Client: The target is the dinitrogenase iron-molybdenum cofactor biosynthesis domain-containing protein from Bacteroidales: MYRIAIASSNGENVDLHFAQAASFLIYEITKDGVDFIDDRPVVLPEKEHVHNEENMDAVIELLNDCVAVFVLKIGMRSSRQLYARGLKSFEVSYPLHHIFRTLVDNLQRGKIKVL

The starting nanobody, numbered sequentially, is: QVQLVESGGGPVEAGGSLRLSCAASGRISDELLMAWFRQAPGKEREFLSVLTWDGVFKSIADSVKGRFTMSRDPAKITVYLQMNGLKPEDTAVYYCAAVNSKRYKYYNGESNYKDWGQGTQVTVSS

The predicted pose of the binder on its target:
């Protein structure tokens, strides 16, 4: 059905800021449940450790098969840049299981939106 | 703490099928991860499949996808591994494992799991 990206250090909770995530965990959401796809590292320029315009393009391309990204925090500029490229951002601190249960339930009820 | 007992192993001819069972008792939560692993002689334990008790998270290793299916029966507090199209290379001791960890990143590693059954032998003859 669709894929999501999650900023999580250990796969338990959303616990990383968008700008500080060294990687994103990718999950595929279906009516039958959730499966893990991969852990996608963000390659940063040698001197830059947080966002700039080059980093944003790299992250957007890294997540090009996703419809949403779940993060602890994200700046408004970054959020707008993601939205302009078709990627919704959500600021949450939920356990991944709660997110998964919500998204699967929504699909089972015929809702095609992520949230 | 979860206690696990595997059953259903034994000899089977190539191309045959077996269904393994893992009966669980103890602290069973909706997010309990239950997994199947196997270990052939002289090899490391290999991840096969996992599910959460409530069925929300599920994964199966590429090496057995299409042949093996994991399922659960809440009434019997049991998980199953249905194995079809068995091959001699499937010969191994099969283990059930469980953990009350809510982490969805490290589920395919044997060190993630705290509770293990004693294993059941599957022997596939040619």
């Amino acid at each position: 059905m669709y894929r999501i990206a999650i900023a999580s250090s250990n796969g338990e909770n959303v616990d990383l800021h968008f700008a500080q995530a060294a990687s994103f965990l990718i999950y595929e959401i279906t009516k039958d449940g959730v499966d893990f796809i991969d852990d996608r590292p963000v390659v940063l320029p040698e001197k830059e450790h947080v966002h700039n315009e080059e980093n944003m393009d790299a992250v957007i391309e890294l997540l090009n098969d996703c419809v949403a990204v779940f993060v602890l925090k994200i700046g408004m500029r970054s959020s707008r840049q993601l939205y302009a490229r078709g990627l919704k951002s959500f600021e949450v601190s939920y356990p991944l299981h709660h997110i998964f249960r919500t998204l699967v339930d929504n699909l089972q009820r015929g809702k095609i939106k992520v949230l | 703490q979860v206690q696990l007992v595997e059953s259903g192993g034994g000899p089977v001819e190539a191309g045959g099928s077996l269904r393994l069972s893992c009966a669980a008792s103890g602290r069973i939560s909706d997010e309990l991860l239950m997994a199947w692993f196997r270990q052939a002689p002289g090899k490391e334990r290999e991840f096969l499949s996992v599910l959460t008790w409530d069925g929300v998270f599920k994964s199966i290793a590429d090496s057995v996808k299409g042949r093996f299916t994991m399922s659960r029966d809440p009434a019997k507090i049991t998980v199953y591994l249905q194995m079809n199209g068995l091959k001699p290379e499937d010969t191994a001791v099969y283990y059930c494992a469980a953990v009350n960890s809510k982490r969805y990143k490290y589920y395919n590693g044997e060190s993630n799991y705290k509770d293990w059954g004693q294993g059941t032998q599957v022997t596939v003859s040619s």

Consultant: Every structure and outcome here is a prediction, and none comes from measurement.

Client: Which way does affinity move with Y107F in the binder's CDR3?

Consultant: Upward, by prediction, so this variant becomes the reference, the design that subsequent mutations build on and are compared with. Both rings rest against target F36. Phenylalanine lacks only the hydroxyl, which suggests that this aromatic contact suits a less polar partner.

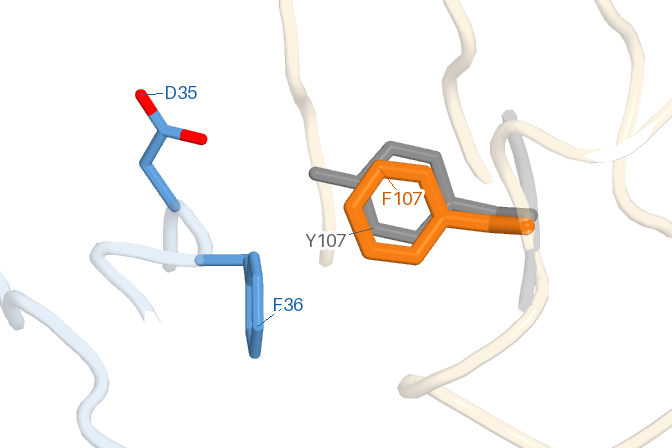
Y107F beside target D35 and F36, with the old side chain gray, the new one orange and target residues blue. Throughout, dashed lines are the polar contacts of just the one model drawn; only those that persist from model to model count as bonds in the text.

Client: Is Y106F, next door, likely to make the binder stickier?

Consultant: No, it is predicted to be less sticky, so Y106 stays. Either ring lies against N10 in a target loop, so the contacts don't explain the loss. The hydroxyl may suit these polar surroundings.

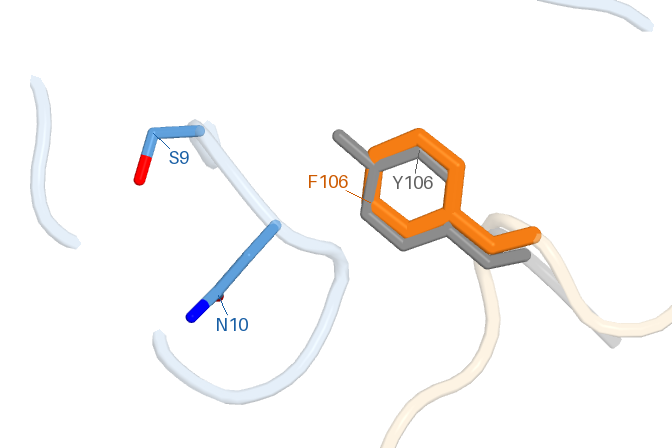
Y106F beside target S9 and N10.

Client: What is the net effect on binding of Y104W, also in CDR3?

Consultant: A large predicted loss, and the reference stands. Binder Y104 nestles against target Y27, L96, H97 and F100, hydrogen-bonds to H97, and uses its backbone to bond with G11 and Y27. Tryptophan may be too bulky here, but this variant cannot be placed reliably, so its contacts are unknown.

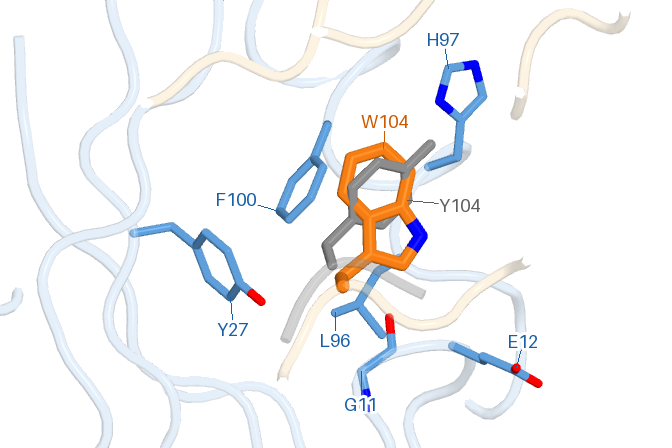
Y104W among target G11, E12, Y27, L96, H97 and F100.

Client: Does D54T, in CDR2, weaken or strengthen the association?

Consultant: It weakens it sharply in the model, so D54 is kept. The aspartate hydrogen-bonds to H97 and forms a salt bridge with R101, both on a target helix. Neutral threonine only grazes R101, and binder T52 and V56 lose contact with H97. Removing the carboxylate probably loosens the hold on that helix.

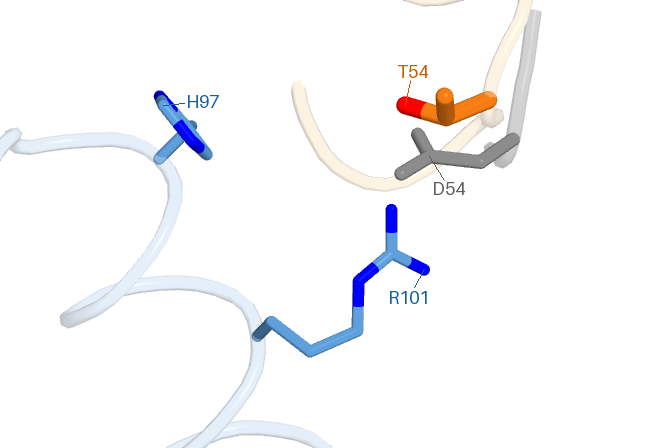
D54T beside target H97 and R101.

Client: What does Y106D do to affinity?

Consultant: It leaves predicted affinity about where it is, and the reference keeps tyrosine. Aspartate gives up the contact with target N10 and finds no lasting replacement. Since phenylalanine keeps that contact yet fares worse, polarity may matter more here than touching N10.

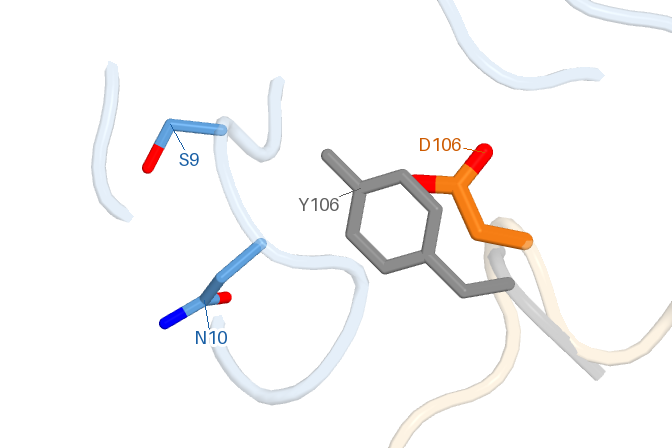
Y106D beside target S9 and N10.

Client: In which direction does E31M, in CDR1, move affinity?

Consultant: Essentially nowhere in the prediction, so it isn't adopted. Methionine leans on target H97 as glutamate does, suggesting that this contact needs no charge. Binder R103 also slips away from target E12 without evident cost.

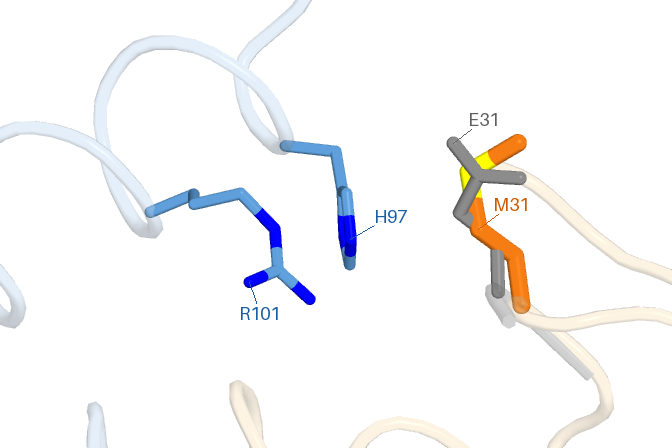
E31M beside target H97 and R101.

Client: Are K102G and Y104W together likely to make the binder stickier?

Consultant: No, the pair is predicted to be far less sticky and is dropped. Binder position 102 only skims the target with either residue. W104 keeps the backbone bond to target G11 and touches H97 and F100, but loses Y27, L96 and the hydrogen bond to H97. Y104W alone is already very costly, so it could account for this, and glycine offers no rescue.

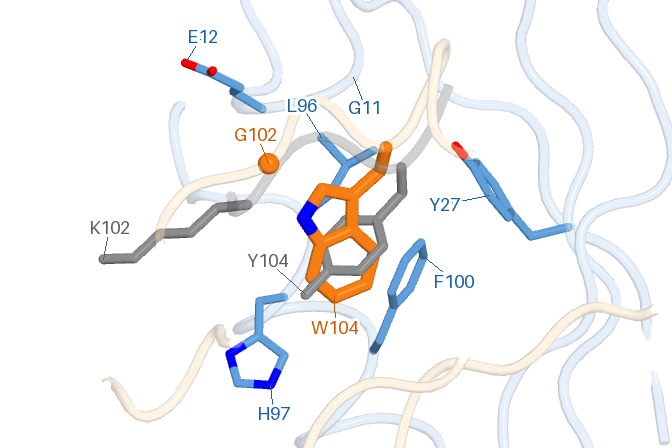
K102G and Y104W with target G11, E12, Y27, L96, H97 and F100.

Client: What is the net effect of altering the reference with R103K, in CDR3?

Consultant: No appreciable effect on computed binding, so the reference is unchanged. Arginine lies against target N10 and E12, whereas lysine keeps the positive charge but only brushes that loop. The closer packing apparently adds little.

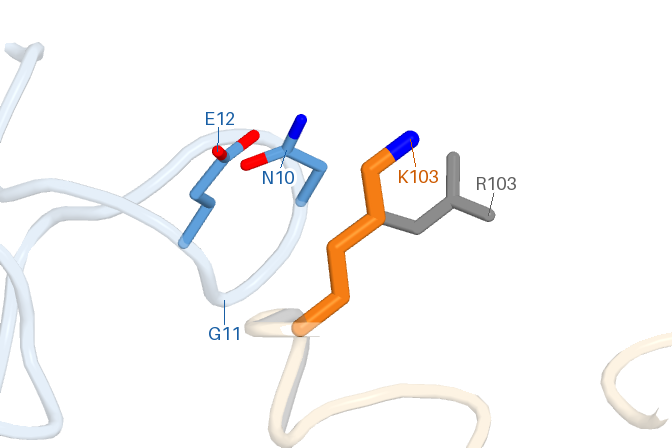
R103K beside target N10, G11 and E12.

Client: Does the F107L variant weaken or strengthen the association?

Consultant: It greatly weakens the predicted association, and F107 remains. Leucine fails to hold the contact with target F36. Binder Y106 picks up target F36 and D39, while binder E31 and T52 come away from target H97. Hydrophobicity alone seems insufficient at 107; the reach and flat face of a ring probably matter.

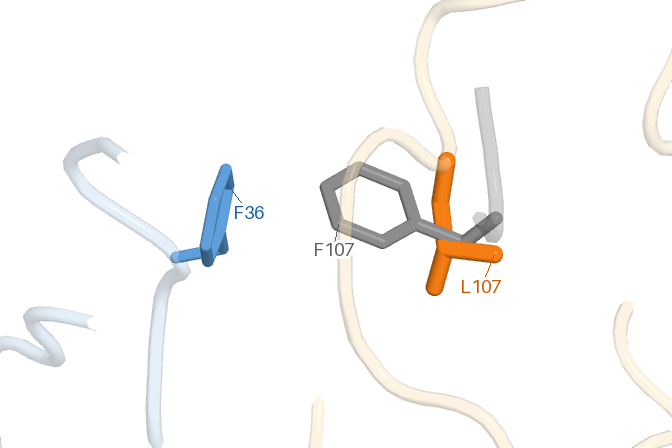
F107L beside target F36.

Client: What does S59D, in CDR2, do to affinity?

Consultant: It reduces predicted affinity severely, so serine stays. Its hydroxyl hydrogen-bonds to D35 on a target strand, whereas aspartate loses that bond and scarcely reaches target F36. Two neighboring carboxylates likely repel. Binder K58 gains a salt bridge with D35 but gives up its bond to the backbone of target D32.

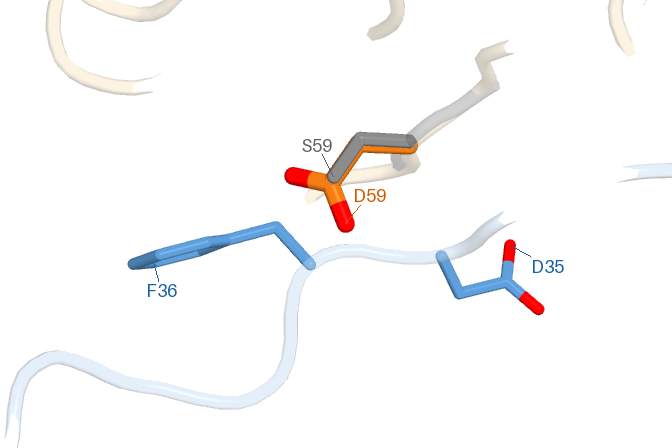
S59D beside target D35 and F36.

Client: Where does affinity go with V56E, in the same loop?

Consultant: Steeply downward, by prediction, and valine is retained. Binder V56 pairs backbone to backbone with target V34 and tucks against H97, F100 and R101. The glutamate variant yields no dependable binding arrangement. A plausible reason is the cost of burying a charge beside F100, even with positive R101 nearby.

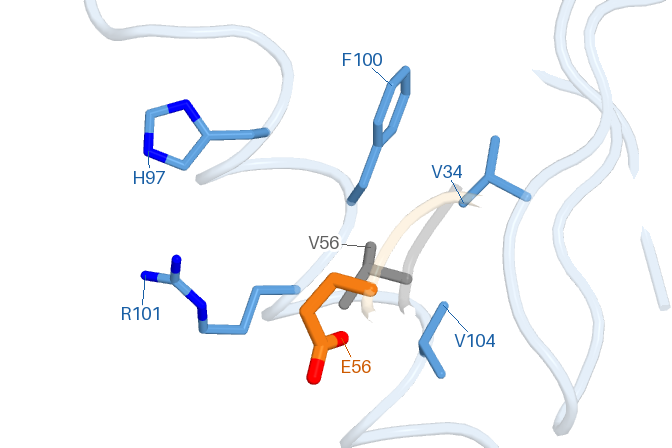
V56E among target V34, H97, F100, R101 and V104.

Client: Is Y106L likely to give a stickier binder?

Consultant: No, the model makes it less sticky, so it is set aside. Leucine loses target N10 without settling against anything else, and binder R103 loses target E12. Both nonpolar replacements at 106 fare worse while aspartate is tolerated, consistent with a preference for a polar group.

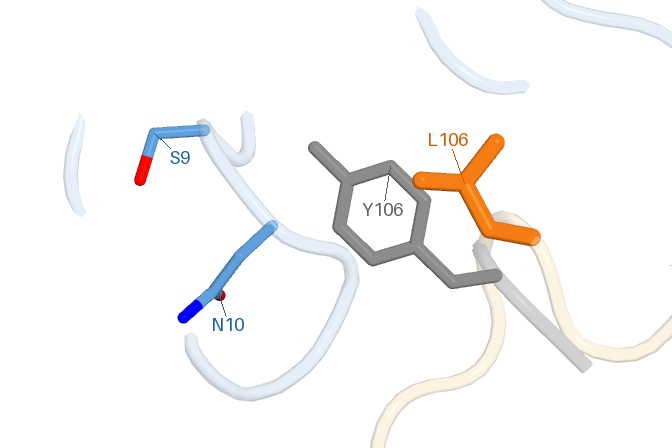
Y106L beside target S9 and N10.

Client: What is the net effect of combining K58R in CDR2 with K102R in CDR3?

Consultant: A net loss in predicted binding, so neither is adopted. Binder R58 keeps lysine's bonds to target D32 and V34, and adds a hydrogen bond to T30, a salt bridge with D35 and some packing. Binder position 102 stays peripheral, while R103 gains a salt bridge with target E12. However, binder S59 loses its bond to D35, and binder T52 and V56 lose target H97. The new contacts may displace more useful ones, though neither mutation can be blamed separately.

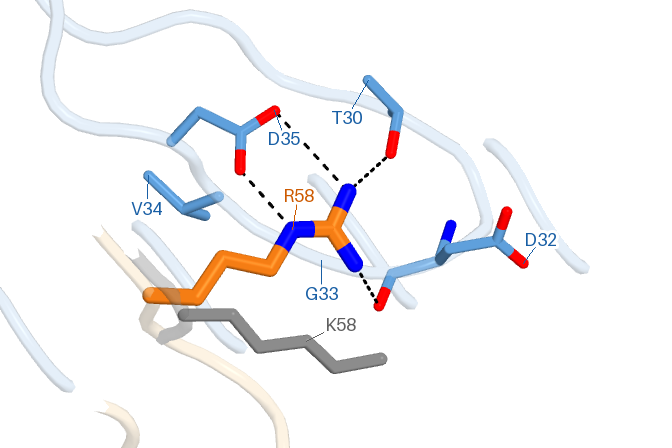
K58R beside target T30, D32, G33, V34 and D35.

Client: Does K102P with R103S weaken or strengthen the association?

Consultant: It strengthens it in the prediction, and this variant becomes the reference. Proline, like lysine, hardly meets target G11 and E12. Serine trades arginine's packing against target N10 and E12 for a hydrogen bond to the N10 backbone. The gain comes even though target H97 loses its contacts with binder T52 and V56 and its hydrogen bond with Y104. Proline may stiffen CDR3 while serine fastens it, but their contributions aren't separated.

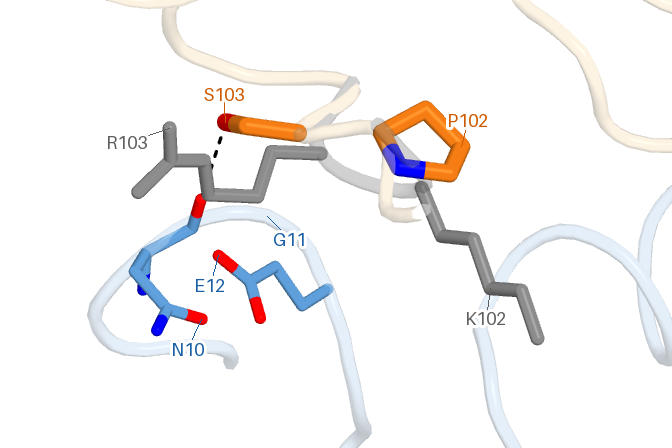
K102P and R103S beside target N10, G11 and E12.

Client: What do D30N in CDR1 and D54S in CDR2 together do to affinity?

Consultant: They reduce modelled affinity, so both aspartates stay. Each forms a salt bridge with target R101, which the neutral replacements merely brush, and position 54 also loses its hydrogen bond to target H97. Together with D54T, this suggests that R101 favors acidic partners, although D30's own share is unresolved.

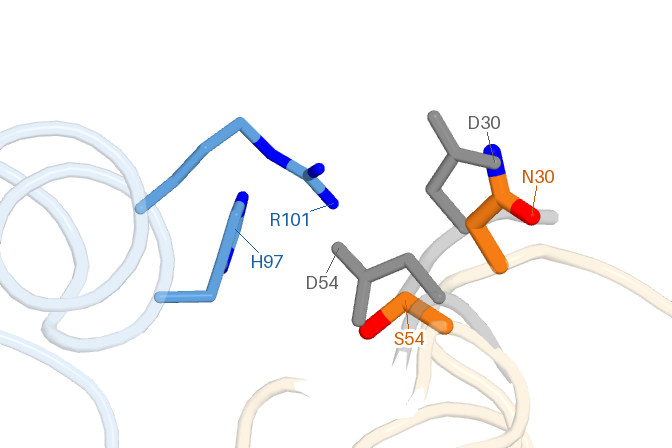
D30N and D54S beside target H97 and R101.

Client: Which design comes out best overall?

Consultant: The one carrying K102P, R103S and Y107F. It is predicted to bind far better than the starting nanobody, with a confidently modelled interface: QVQLVESGGGPVEAGGSLRLSCAASGRISDELLMAWFRQAPGKEREFLSVLTWDGVFKSIADSVKGRFTMSRDPAKITVYLQMNGLKPEDTAVYYCAAVNSPSYKYFNGESNYKDWGQGTQVTVSS

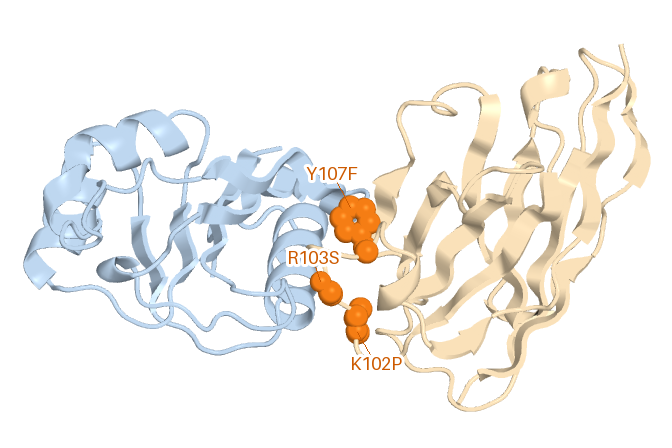
The final complex, with the target pale blue, the binder pale orange and the side chains changed by K102P, R103S and Y107F as orange spheres.

Client: What does this target want from a binder?

Consultant: In CDR3, the predictions favor tyrosine at 104 against target Y27, L96, H97 and F100, and phenylalanine at 107 against target F36. Near the target's N10 loop, they favor proline at 102 paired with serine at 103, and a polar group at 106.

In the binder's other loops, they favor a compact nonpolar valine at 56, a serine at 59 that can bond to target D35, and acidic side chains at 54 and possibly 30 facing target R101. Binder K58 bonds to the backbone of target D32 and V34. Binder F57 spans the target's strand and helix surfaces, and K105 pairs with target D39, though no variant tests either position.

The predictions tolerate methionine at 31 but argue against tryptophan at 104, leucine at 107, nonpolar residues at 106, acids at 56 or 59, and removing the charge at 54. They also caution against judging by added contacts alone, since a variant can gain salt bridges and still lose predicted affinity.